# Side-chain replacements in a nanobody against MsrA

The surface covered by this nanobody lay on peptide methionine sulfoxide reductase MsrA from Alphaproteobacteria. It combined a helical stretch of lysines and aliphatic residues, a patch of asparagine, tyrosine and valine where a helix ran into a loop, and a nearby serine and aspartate.

Target sequence: MQSIYLAGGCFWCTEAIFNQVKGINKIIPGYIGGKTPNPTYNMICNGNTGHAEAIECNFDEKIISLDDILEIFFSTHDPTQLNGQGNDIGTQYRSAIFCSTKLQKNKVDKFINSIQSNYVKKIVTEVKYGETFFKAEEYHFDYFKKNSNVPYCEIVIKPKLEKLKLIHGNKCNKF

Starting nanobody: DVQLVESGGGLVQPGGSLRLSCAASESISRFEYMAWYRQGPGEQRELVAVITKSGTANYADSVKGRFTISRDNAKNMVYLLMSNLRPEDTAVYYCNRGDLDPWGQGTQVTVSS

Backbone model:
Amino acid sequence: MQSIYLAGGCFWCTEAIFNQVKGINKIIPGYIGGKTPNPTYNMICNGNTGHAEAIECNFDEKIISLDDILEIFFSTHDPTQLNGQGNDIGTQYRSAIFCSTKLQKNKVDKFINSIQSNYVKKIVTEVKYGETFFKAEEYHFDYFKKNSNVPYCEIVIKPKLEKLKLIHGNKCNKF
Amino acid sequence: DVQLVESGGGLVQPGGSLRLSCAASESISRFEYMAWYRQGPGEQRELVAVITKSGTANYADSVKGRFTISRDNAKNMVYLLMSNLRPEDTAVYYCNRGDLDPWGQGTQVTVSS
Repeated sequence: MQSIYLAGGCFWCTEAIFNQVKGINKIIPGYIGGKTPNPTYNMICNGNTGHAEAIECNFDEKIISLDDILEIFFSTHDPTQLNGQGNDIGTQYRSAIFCSTKLQKNKVDKFINSIQSNYVKKIVTEVKYGETFFKAEEYHFDYFKKNSNVPYCEIVIKPKLEKLKLIHGNKCNKF
Repeated sequence: DVQLVESGGGLVQPGGSLRLSCAASESISRFEYMAWYRQGPGEQRELVAVITKSGTANYADSVKGRFTISRDNAKNMVYLLMSNLRPEDTAVYYCNRGDLDPWGQGTQVTVSS
């Protein structure tokens, strides 16, 4: 079992994506990478905490590899957009990966170097380790599952899930 | 940025066929995916077909069995062969690297009797 913390825009999106992936034991939305301790969603939305919206992704490396996790992550958001994701603008929506160990960080760095040639623009994903993760408020958990008919889920999240299905369907639970 | 130019659209009767082409200004062999999207009047763009670098193709349920995506890396071309077309396939069709700017102008497909 390993944990990795993935920030690919709004954590409702990232949660929805990785909830479909085989080998993921636990997904927890939260905040990481900033200085403010015990941040609330309202504090994050003000844009001055330095935290990114992220998920804690606990995965079974016997079922799904780190490389598979990274392939899914990079293909389901734009890693070349600085301090935002689509129409979600702000440092809380930045592309970032927070690693559990220095070894995991080195593997992530090598992976990013190996895929850079697939992009015209530079990948701007922040990569760090040793950051403290703060669990988000309970009403954020399973947001897409609970709220799939609201406009954000229809317009932003569902297209990402369709892309996930078409590109990575063999790594996903039944849609 | 890569420039993408779609062509091959037109007016066709239900049951007809069209072949769409996408010319890329840069080598498509370096991209992990190429895809076709479509956007109907007043609708959001939707993903209809994807082809990987290795040539594996996958399709949205609405077009599976009727559309075929292919790529020619030597010519920097991506194709969408559409058969058994229906009025609901009417849309502007775009190729893209996976919902990343920039987008081309697209090519209009109109299926009408």

All structures and binding outcomes here were predictions from modeled interfaces, not measurements. Residues are numbered sequentially along each chain, without an antibody numbering scheme.

At the start, the binder's Gln44, Leu47, Val50, Asn58, Asp61 and Gly98 met the target's helical stretch between Ile155 and Ile167, while binder Tyr33 spanned target Ser75 and Ile167. The binder's Val2, Phe31 and Leu100 together covered target Asn118, Tyr119, Val120 and Asp78. Every replacement below was in the binder, and each candidate was built on and compared with the best design so far.

1. The first candidate combined p.Arg30Asp and p.Leu100Asn. In CDR1, Arg30 had grazed target residues Ser117 to Val120, and in CDR3, Leu100 had rested against target Asp78 and Tyr119. Under these replacements, predicted affinity moved downward. No reliable pose emerged, so lost leucine packing was only a possible cause.

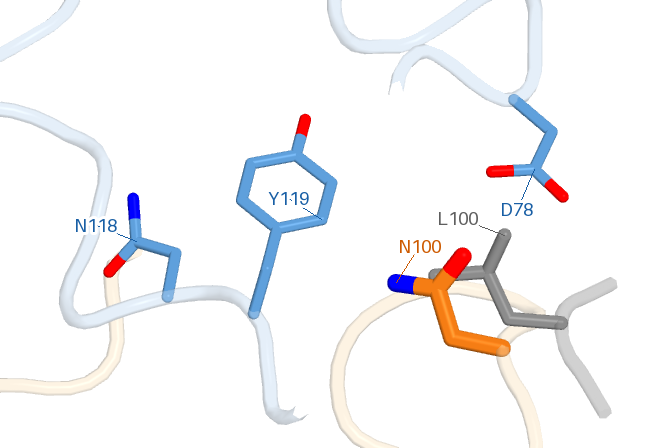
The p.Leu100Asn site, with the old side chain gray, the new one orange, and target Asp78, Asn118 and Tyr119 blue. Each close-up shows one of several predicted models, with close polar atoms joined by dashes; only those that persist from model to model count as bonds in the text.

2. Next came p.Tyr33Ser and p.Tyr59Ile. Tyr33 had lain against target Ser75 and Ile167, while Tyr59 in CDR2 had only brushed target Leu166. With this pair, the binder was predicted to grip far worse. It could not be placed with confidence, perhaps because serine left the ring's space empty.

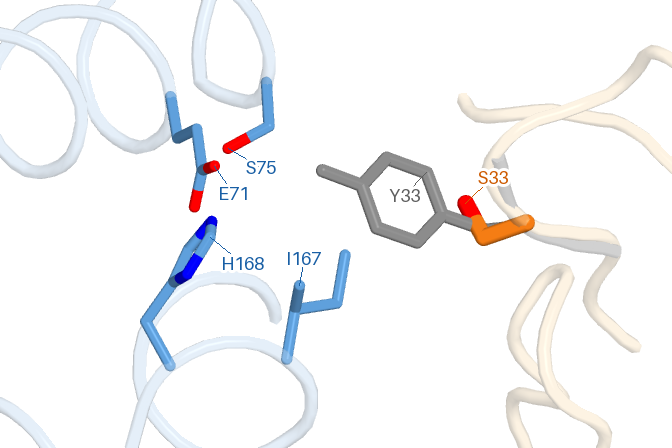
The p.Tyr33Ser variant laid onto the earlier pose, near target Ser75 and Ile167.

3. This candidate paired p.Arg30Gln, at the light CDR1 contact, with p.Gly98Tyr, where the glycine backbone had hydrogen-bonded to target Lys163. The computed effect on binding was strongly unfavorable. The pose was uncertain, though a large ring in place of glycine may have crowded the interface.

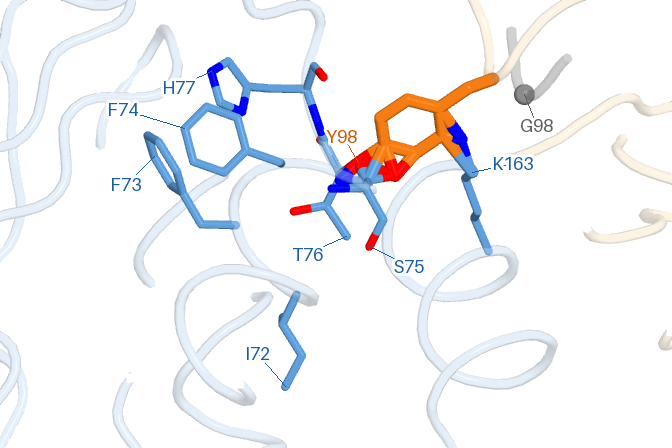
The p.Gly98Tyr site with target Ile72 through His77 and Lys163.

4. The replacements p.Arg30Lys and p.Tyr33Glu altered the same arginine and the ring covering target Ser75 and Ile167. Following them, modeled binding was greatly reduced. No dependable pose resulted, but a carboxylate would plausibly suit the nonpolar isoleucine poorly.

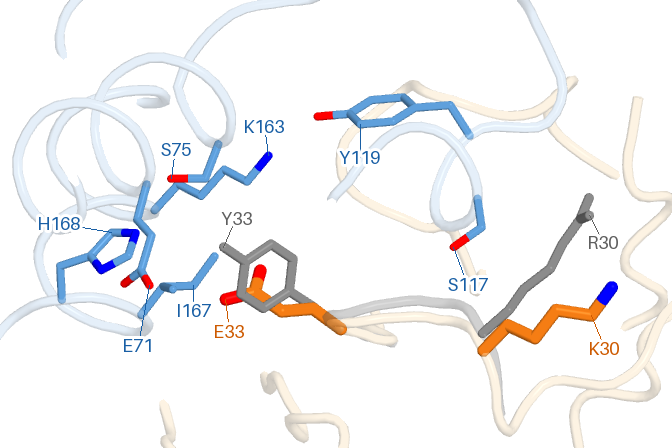
The p.Tyr33Glu and p.Arg30Lys variant laid onto the earlier pose, near target Ser75, Ser117, Tyr119 and Ile167.

5. On its own, p.Arg30Trp put an indole where arginine had skimmed target Ser117 to Val120. Predicted affinity moved sharply downward, and the pose was unresolved. Position 30 therefore mattered despite its sparse contacts, possibly because it needed a flexible or positive side chain.

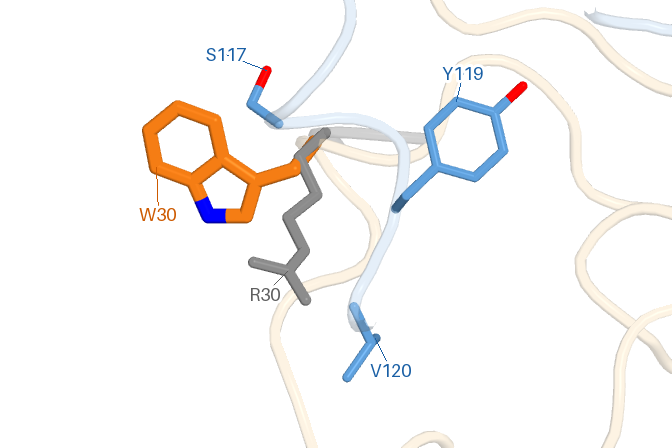
The p.Arg30Trp site with target Ser117, Tyr119 and Val120.

6. In CDR2, p.Val50Lys replaced a valine nestled against target Leu166 and Ile167. With lysine, the binder was expected to grip far worse. No trustworthy pose was found, and burying a charge against two aliphatic residues was a likely penalty. The starting nanobody remained the best design so far.

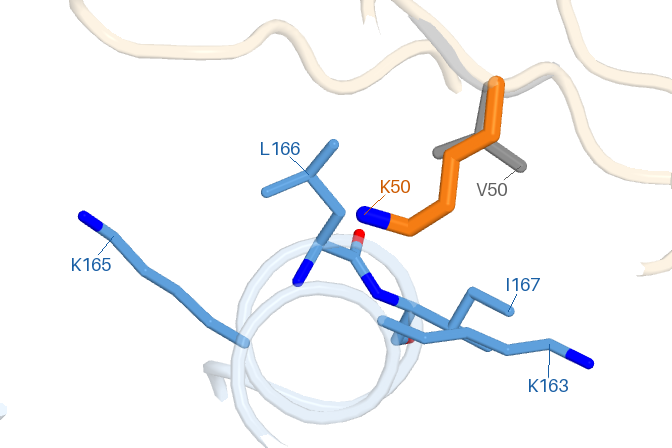
The p.Val50Lys variant laid onto the earlier pose, near target Leu166 and Ile167.

7. In CDR3, p.Arg97His accompanied p.Gly98Leu. Arg97 had lightly touched target Asn118 to Val120, and Gly98 had made its backbone bond to target Lys163. The predicted effect was strongly favorable, and both were carried forward. His97 made little contact, whereas Leu98 packed against target Lys163 and Ile167. Lysine's long hydrocarbon stem can partner a leucine, which may explain the gain, although removing the arginine could also have helped.

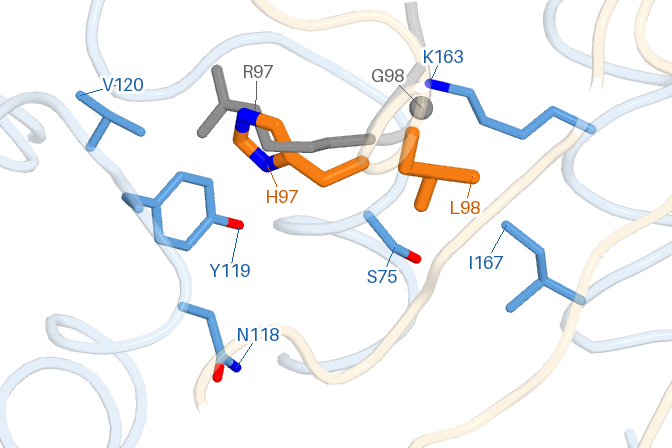
The p.Gly98Leu and p.Arg97His sites with target Asn118, Val120, Lys163 and Ile167.

8. The pair p.His97Phe and p.Leu98Ala changed the histidine near target Asn118 and Val120 and the leucine on target Lys163 and Ile167. Afterward, predicted binding was essentially unaltered, and neither was kept. Phe97 leaned on target Val120, Ala98 made the backbone bond to target Lys163, and binder Arg30 bonded to the backbone of target Ser117. Packing gained at one position may have offset packing lost at the other.

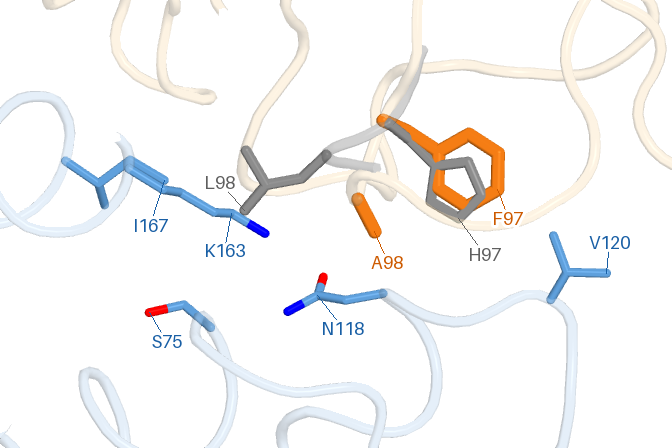
The p.Leu98Ala and p.His97Phe sites with target Val120, Lys163 and Ile167.

9. The same lightly engaged histidine and well-packed leucine underwent p.His97Ile and p.Leu98Asp. Modeled affinity fell steeply. Ile97 hardly reached the target, while Asp98 formed a salt bridge and a backbone hydrogen bond with target Lys163, and binder Arg30 bonded to the backbone of target Ser117 and Tyr119. These polar links apparently could not repay the lost nonpolar packing and the cost of stripping water from aspartate.

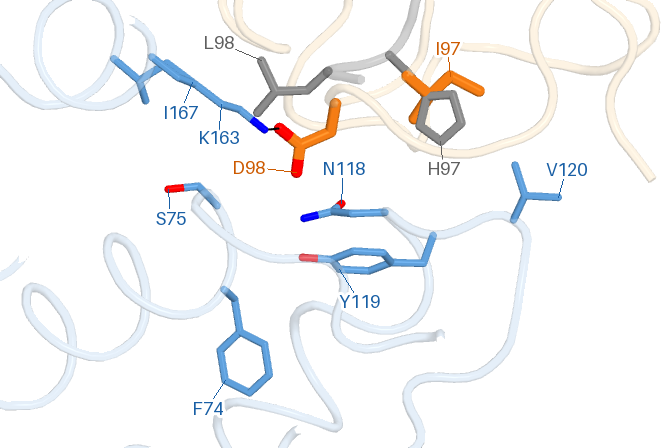
The p.Leu98Asp and p.His97Ile sites with target Val120, Lys163 and Ile167.

10. In CDR2, p.Lys53Arg and p.Tyr59Ser changed residues that had grazed target Asn118 and Leu166, respectively. With both, the binder was predicted to grip better, and it became the best design so far. Arg53 hydrogen-bonded to target Asn118, Ser59 stayed peripheral, and binder Arg30 gained bonds to the backbone of target Ser117 and Tyr119. Arginine's reach and multiple donors offered a plausible reason, though neither replacement was tested alone.

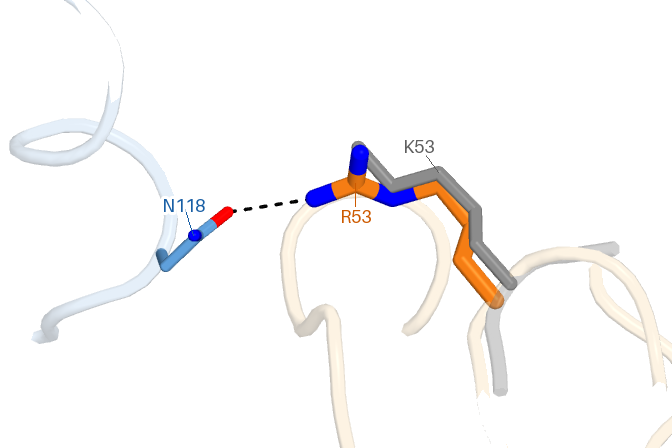
The p.Lys53Arg site with target Asn118.

11. The replacements p.Tyr33Trp and p.Val50Ile enlarged two residues lying against target Ile167. Tyr33 by then also hydrogen-bonded to target Glu71, and Val50 also met target Leu166. The computed effect was unfavorable. Trp33 contacted target Glu71, Ser75 and Ile167 without the hydrogen bond, and Ile50 kept valine's partners. The added bulk may have fitted less comfortably.

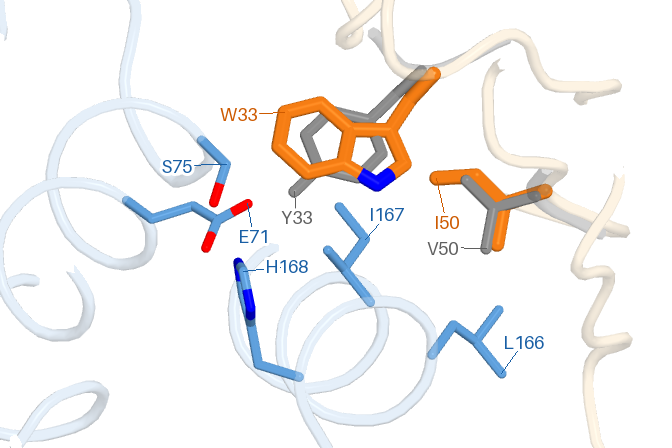
The p.Tyr33Trp and p.Val50Ile sites with target Glu71, Ser75, Leu166 and Ile167.

12. Here p.His97Phe was made alone, at a histidine that just reached target Asn118. Following it, predicted binding was enhanced, and the replacement was retained. Phe97 settled against target Val120, although binder Tyr33 lost its bond to target Glu71. The nonpolar ring probably suited valine better, which also suggested that alanine had masked this benefit in candidate 8.

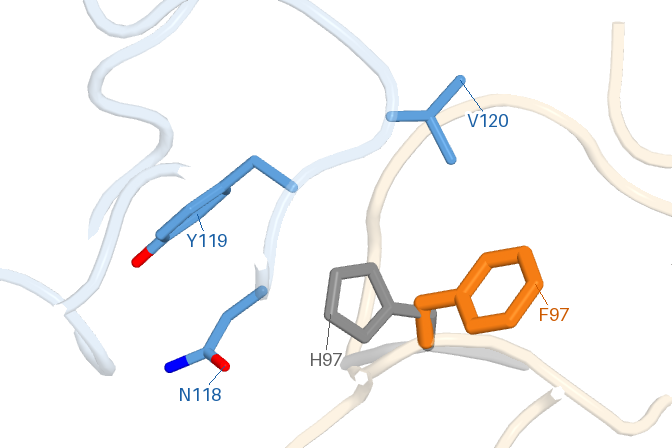
The p.His97Phe site with target Asn118, Tyr119 and Val120.

13. This candidate carried p.Arg53Ile and p.Leu100Ala. Arg53 had bonded to target Asn118, and Leu100 had covered target Asp78 and Tyr119. Under these replacements, predicted affinity dropped sharply. Neither new residue held a steady contact, and a new salt bridge from binder Asp101 to target Lys121 seemingly could not make up for the two losses.

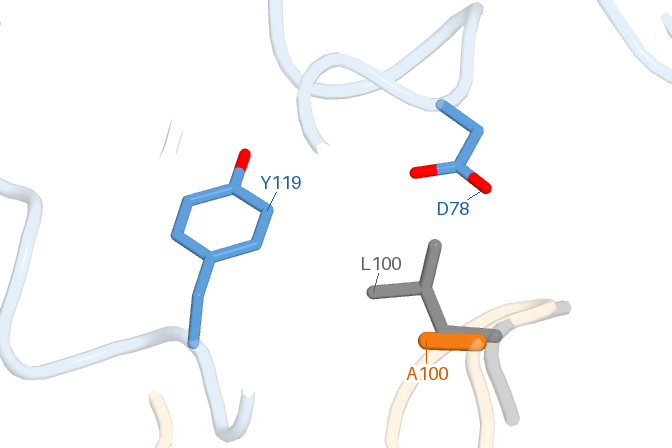
The p.Leu100Ala site with target Asp78 and Tyr119.

14. Next, p.Arg53Glu reversed the charge facing target Asn118, while p.Asn58Gly removed a side chain that had pressed on target Leu166 and bonded to its backbone. The modeled grip was far worse. Glu53 found no lasting partner and Gly58 scarcely met the leucine, though binder Asp101 again paired with target Lys121. Losing both CDR2 hydrogen bonds was a likely cause.

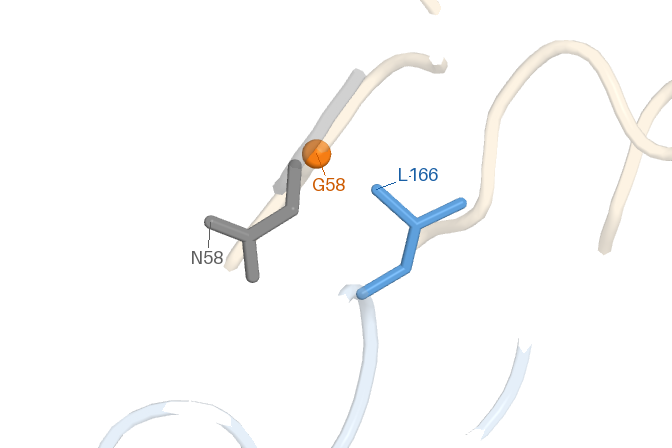
The p.Asn58Gly site with target Leu166.

15. The single replacement p.Ser59Thr added a methyl group to a residue at the fringe of target Leu166. Its predicted effect was about null, and serine stayed. Threonine touched that leucine just as faintly, so the methyl probably had little to engage.

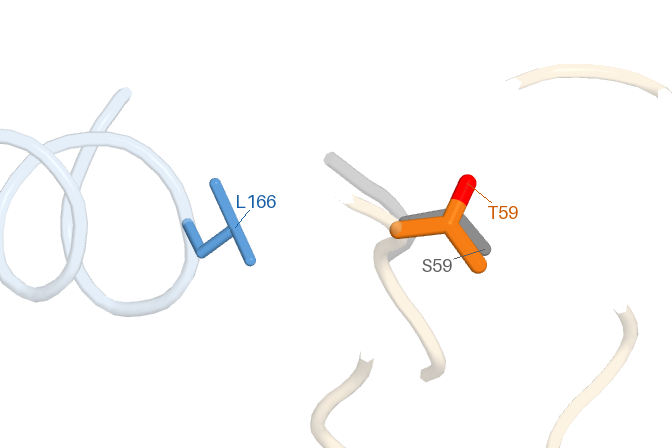
The p.Ser59Thr site with target Leu166.

16. The pair p.Ser59Tyr and p.Leu98Tyr restored the original ring near target Leu166 and replaced the leucine on target Lys163 and Ile167. Following this, computed binding was greatly reduced, with no credible pose. Tyr59 had been compatible with a defined interface earlier, so suspicion fell mainly on an oversized Tyr98, as in candidate 3.

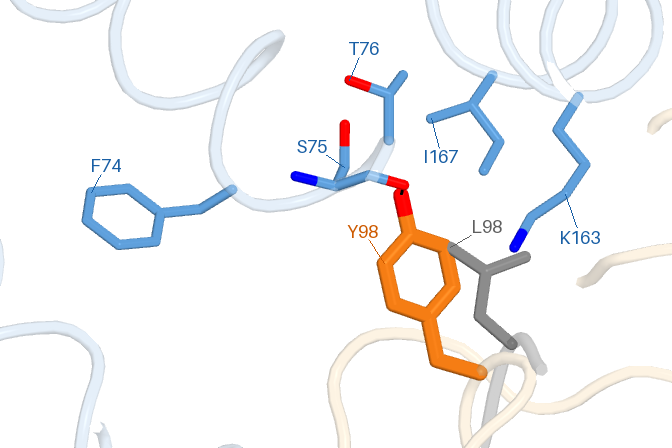
The p.Leu98Tyr site with target Ser75, Lys163 and Ile167.

17. In CDR3, p.Leu100Phe changed the leucine on target Asp78 and Tyr119, and p.Asp101Ser changed an aspartate loosely adjoining target Val120 and Lys121. Predicted affinity moved downward. Phe100 kept leucine's partners and added target Pro79, while Ser101 had no stable contact. The contacts did not clearly explain the decline, although removing a negative charge near lysine may have contributed.

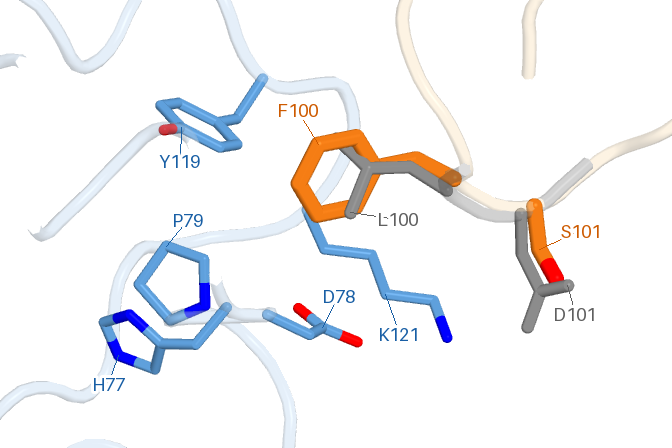
The p.Leu100Phe and p.Asp101Ser sites with target Asp78, Pro79, Tyr119 and Lys121.

18. The replacements p.Ser59Phe and p.Leu98Ile altered the serine skirting target Leu166 and the leucine against target Lys163 and Ile167. With them, the binder was predicted to grip far worse. Phe59 remained marginal, and Ile98 kept both partners and added a backbone bond to the lysine. Elsewhere, binder Arg30, Val50 and Phe97 lost their hold on target Ser117, Ile167 and Val120, respectively. Isoleucine's branching near the backbone may have shifted the fit, but a role for Phe59 could not be excluded.

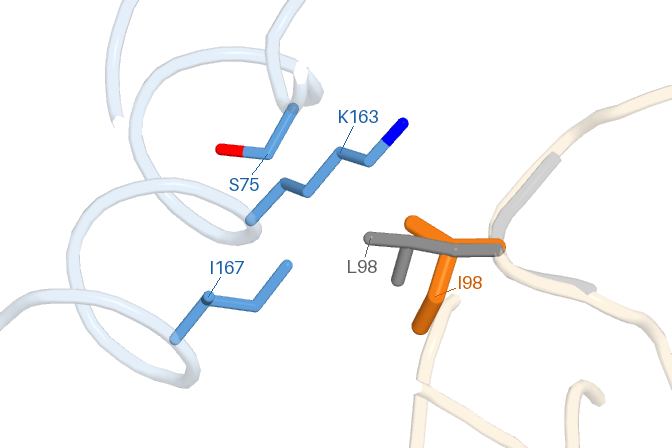
The p.Leu98Ile site with target Ser75, Lys163 and Ile167.

The best design overall was candidate 12, which differed from the start by p.Lys53Arg, p.Tyr59Ser, p.Arg97Phe and p.Gly98Leu. Its interface was modeled with confidence, and its predicted binding was far better than that of the starting nanobody.

Final sequence: DVQLVESGGGLVQPGGSLRLSCAASESISRFEYMAWYRQGPGEQRELVAVITRSGTANSADSVKGRFTISRDNAKNMVYLLMSNLRPEDTAVYYCNFLDLDPWGQGTQVTVSS

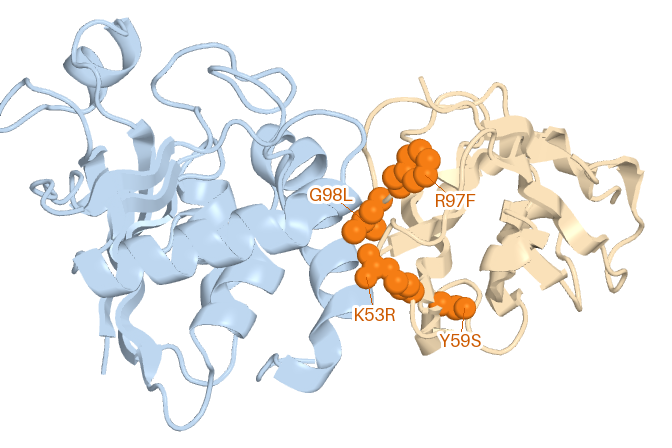
The whole final complex, with the target pale blue, the binder pale orange and the side chains that differ from the start as orange spheres.

Against this target, the predictions favored nonpolar CDR3 side chains of well-matched shape: Phe97 on target Val120, Leu98 on target Lys163 and Ile167, and Leu100 on target Asp78 and Tyr119. The binder's Tyr33, Leu47 and Val50 completed the packing around target Leu166 and Ile167, while its Val2 and Phe31 helped cover target Val120. The favored polar contacts ran from binder Arg30, Gln44 and Asn58 to the target backbone, from Arg53 to target Asn118, and from Asp61 to target Lys165. Binder position 59 accepted serine or threonine about equally.

The predictions argued most directly against tryptophan at binder position 30 and lysine at 50. Less certainly, because the replacements came in pairs, they disfavored tyrosine, aspartate or isoleucine at 98 and the tested departures from Tyr33, Arg53, Asn58 and Leu100. They favored preserving snug packing over gaining a salt bridge at its expense.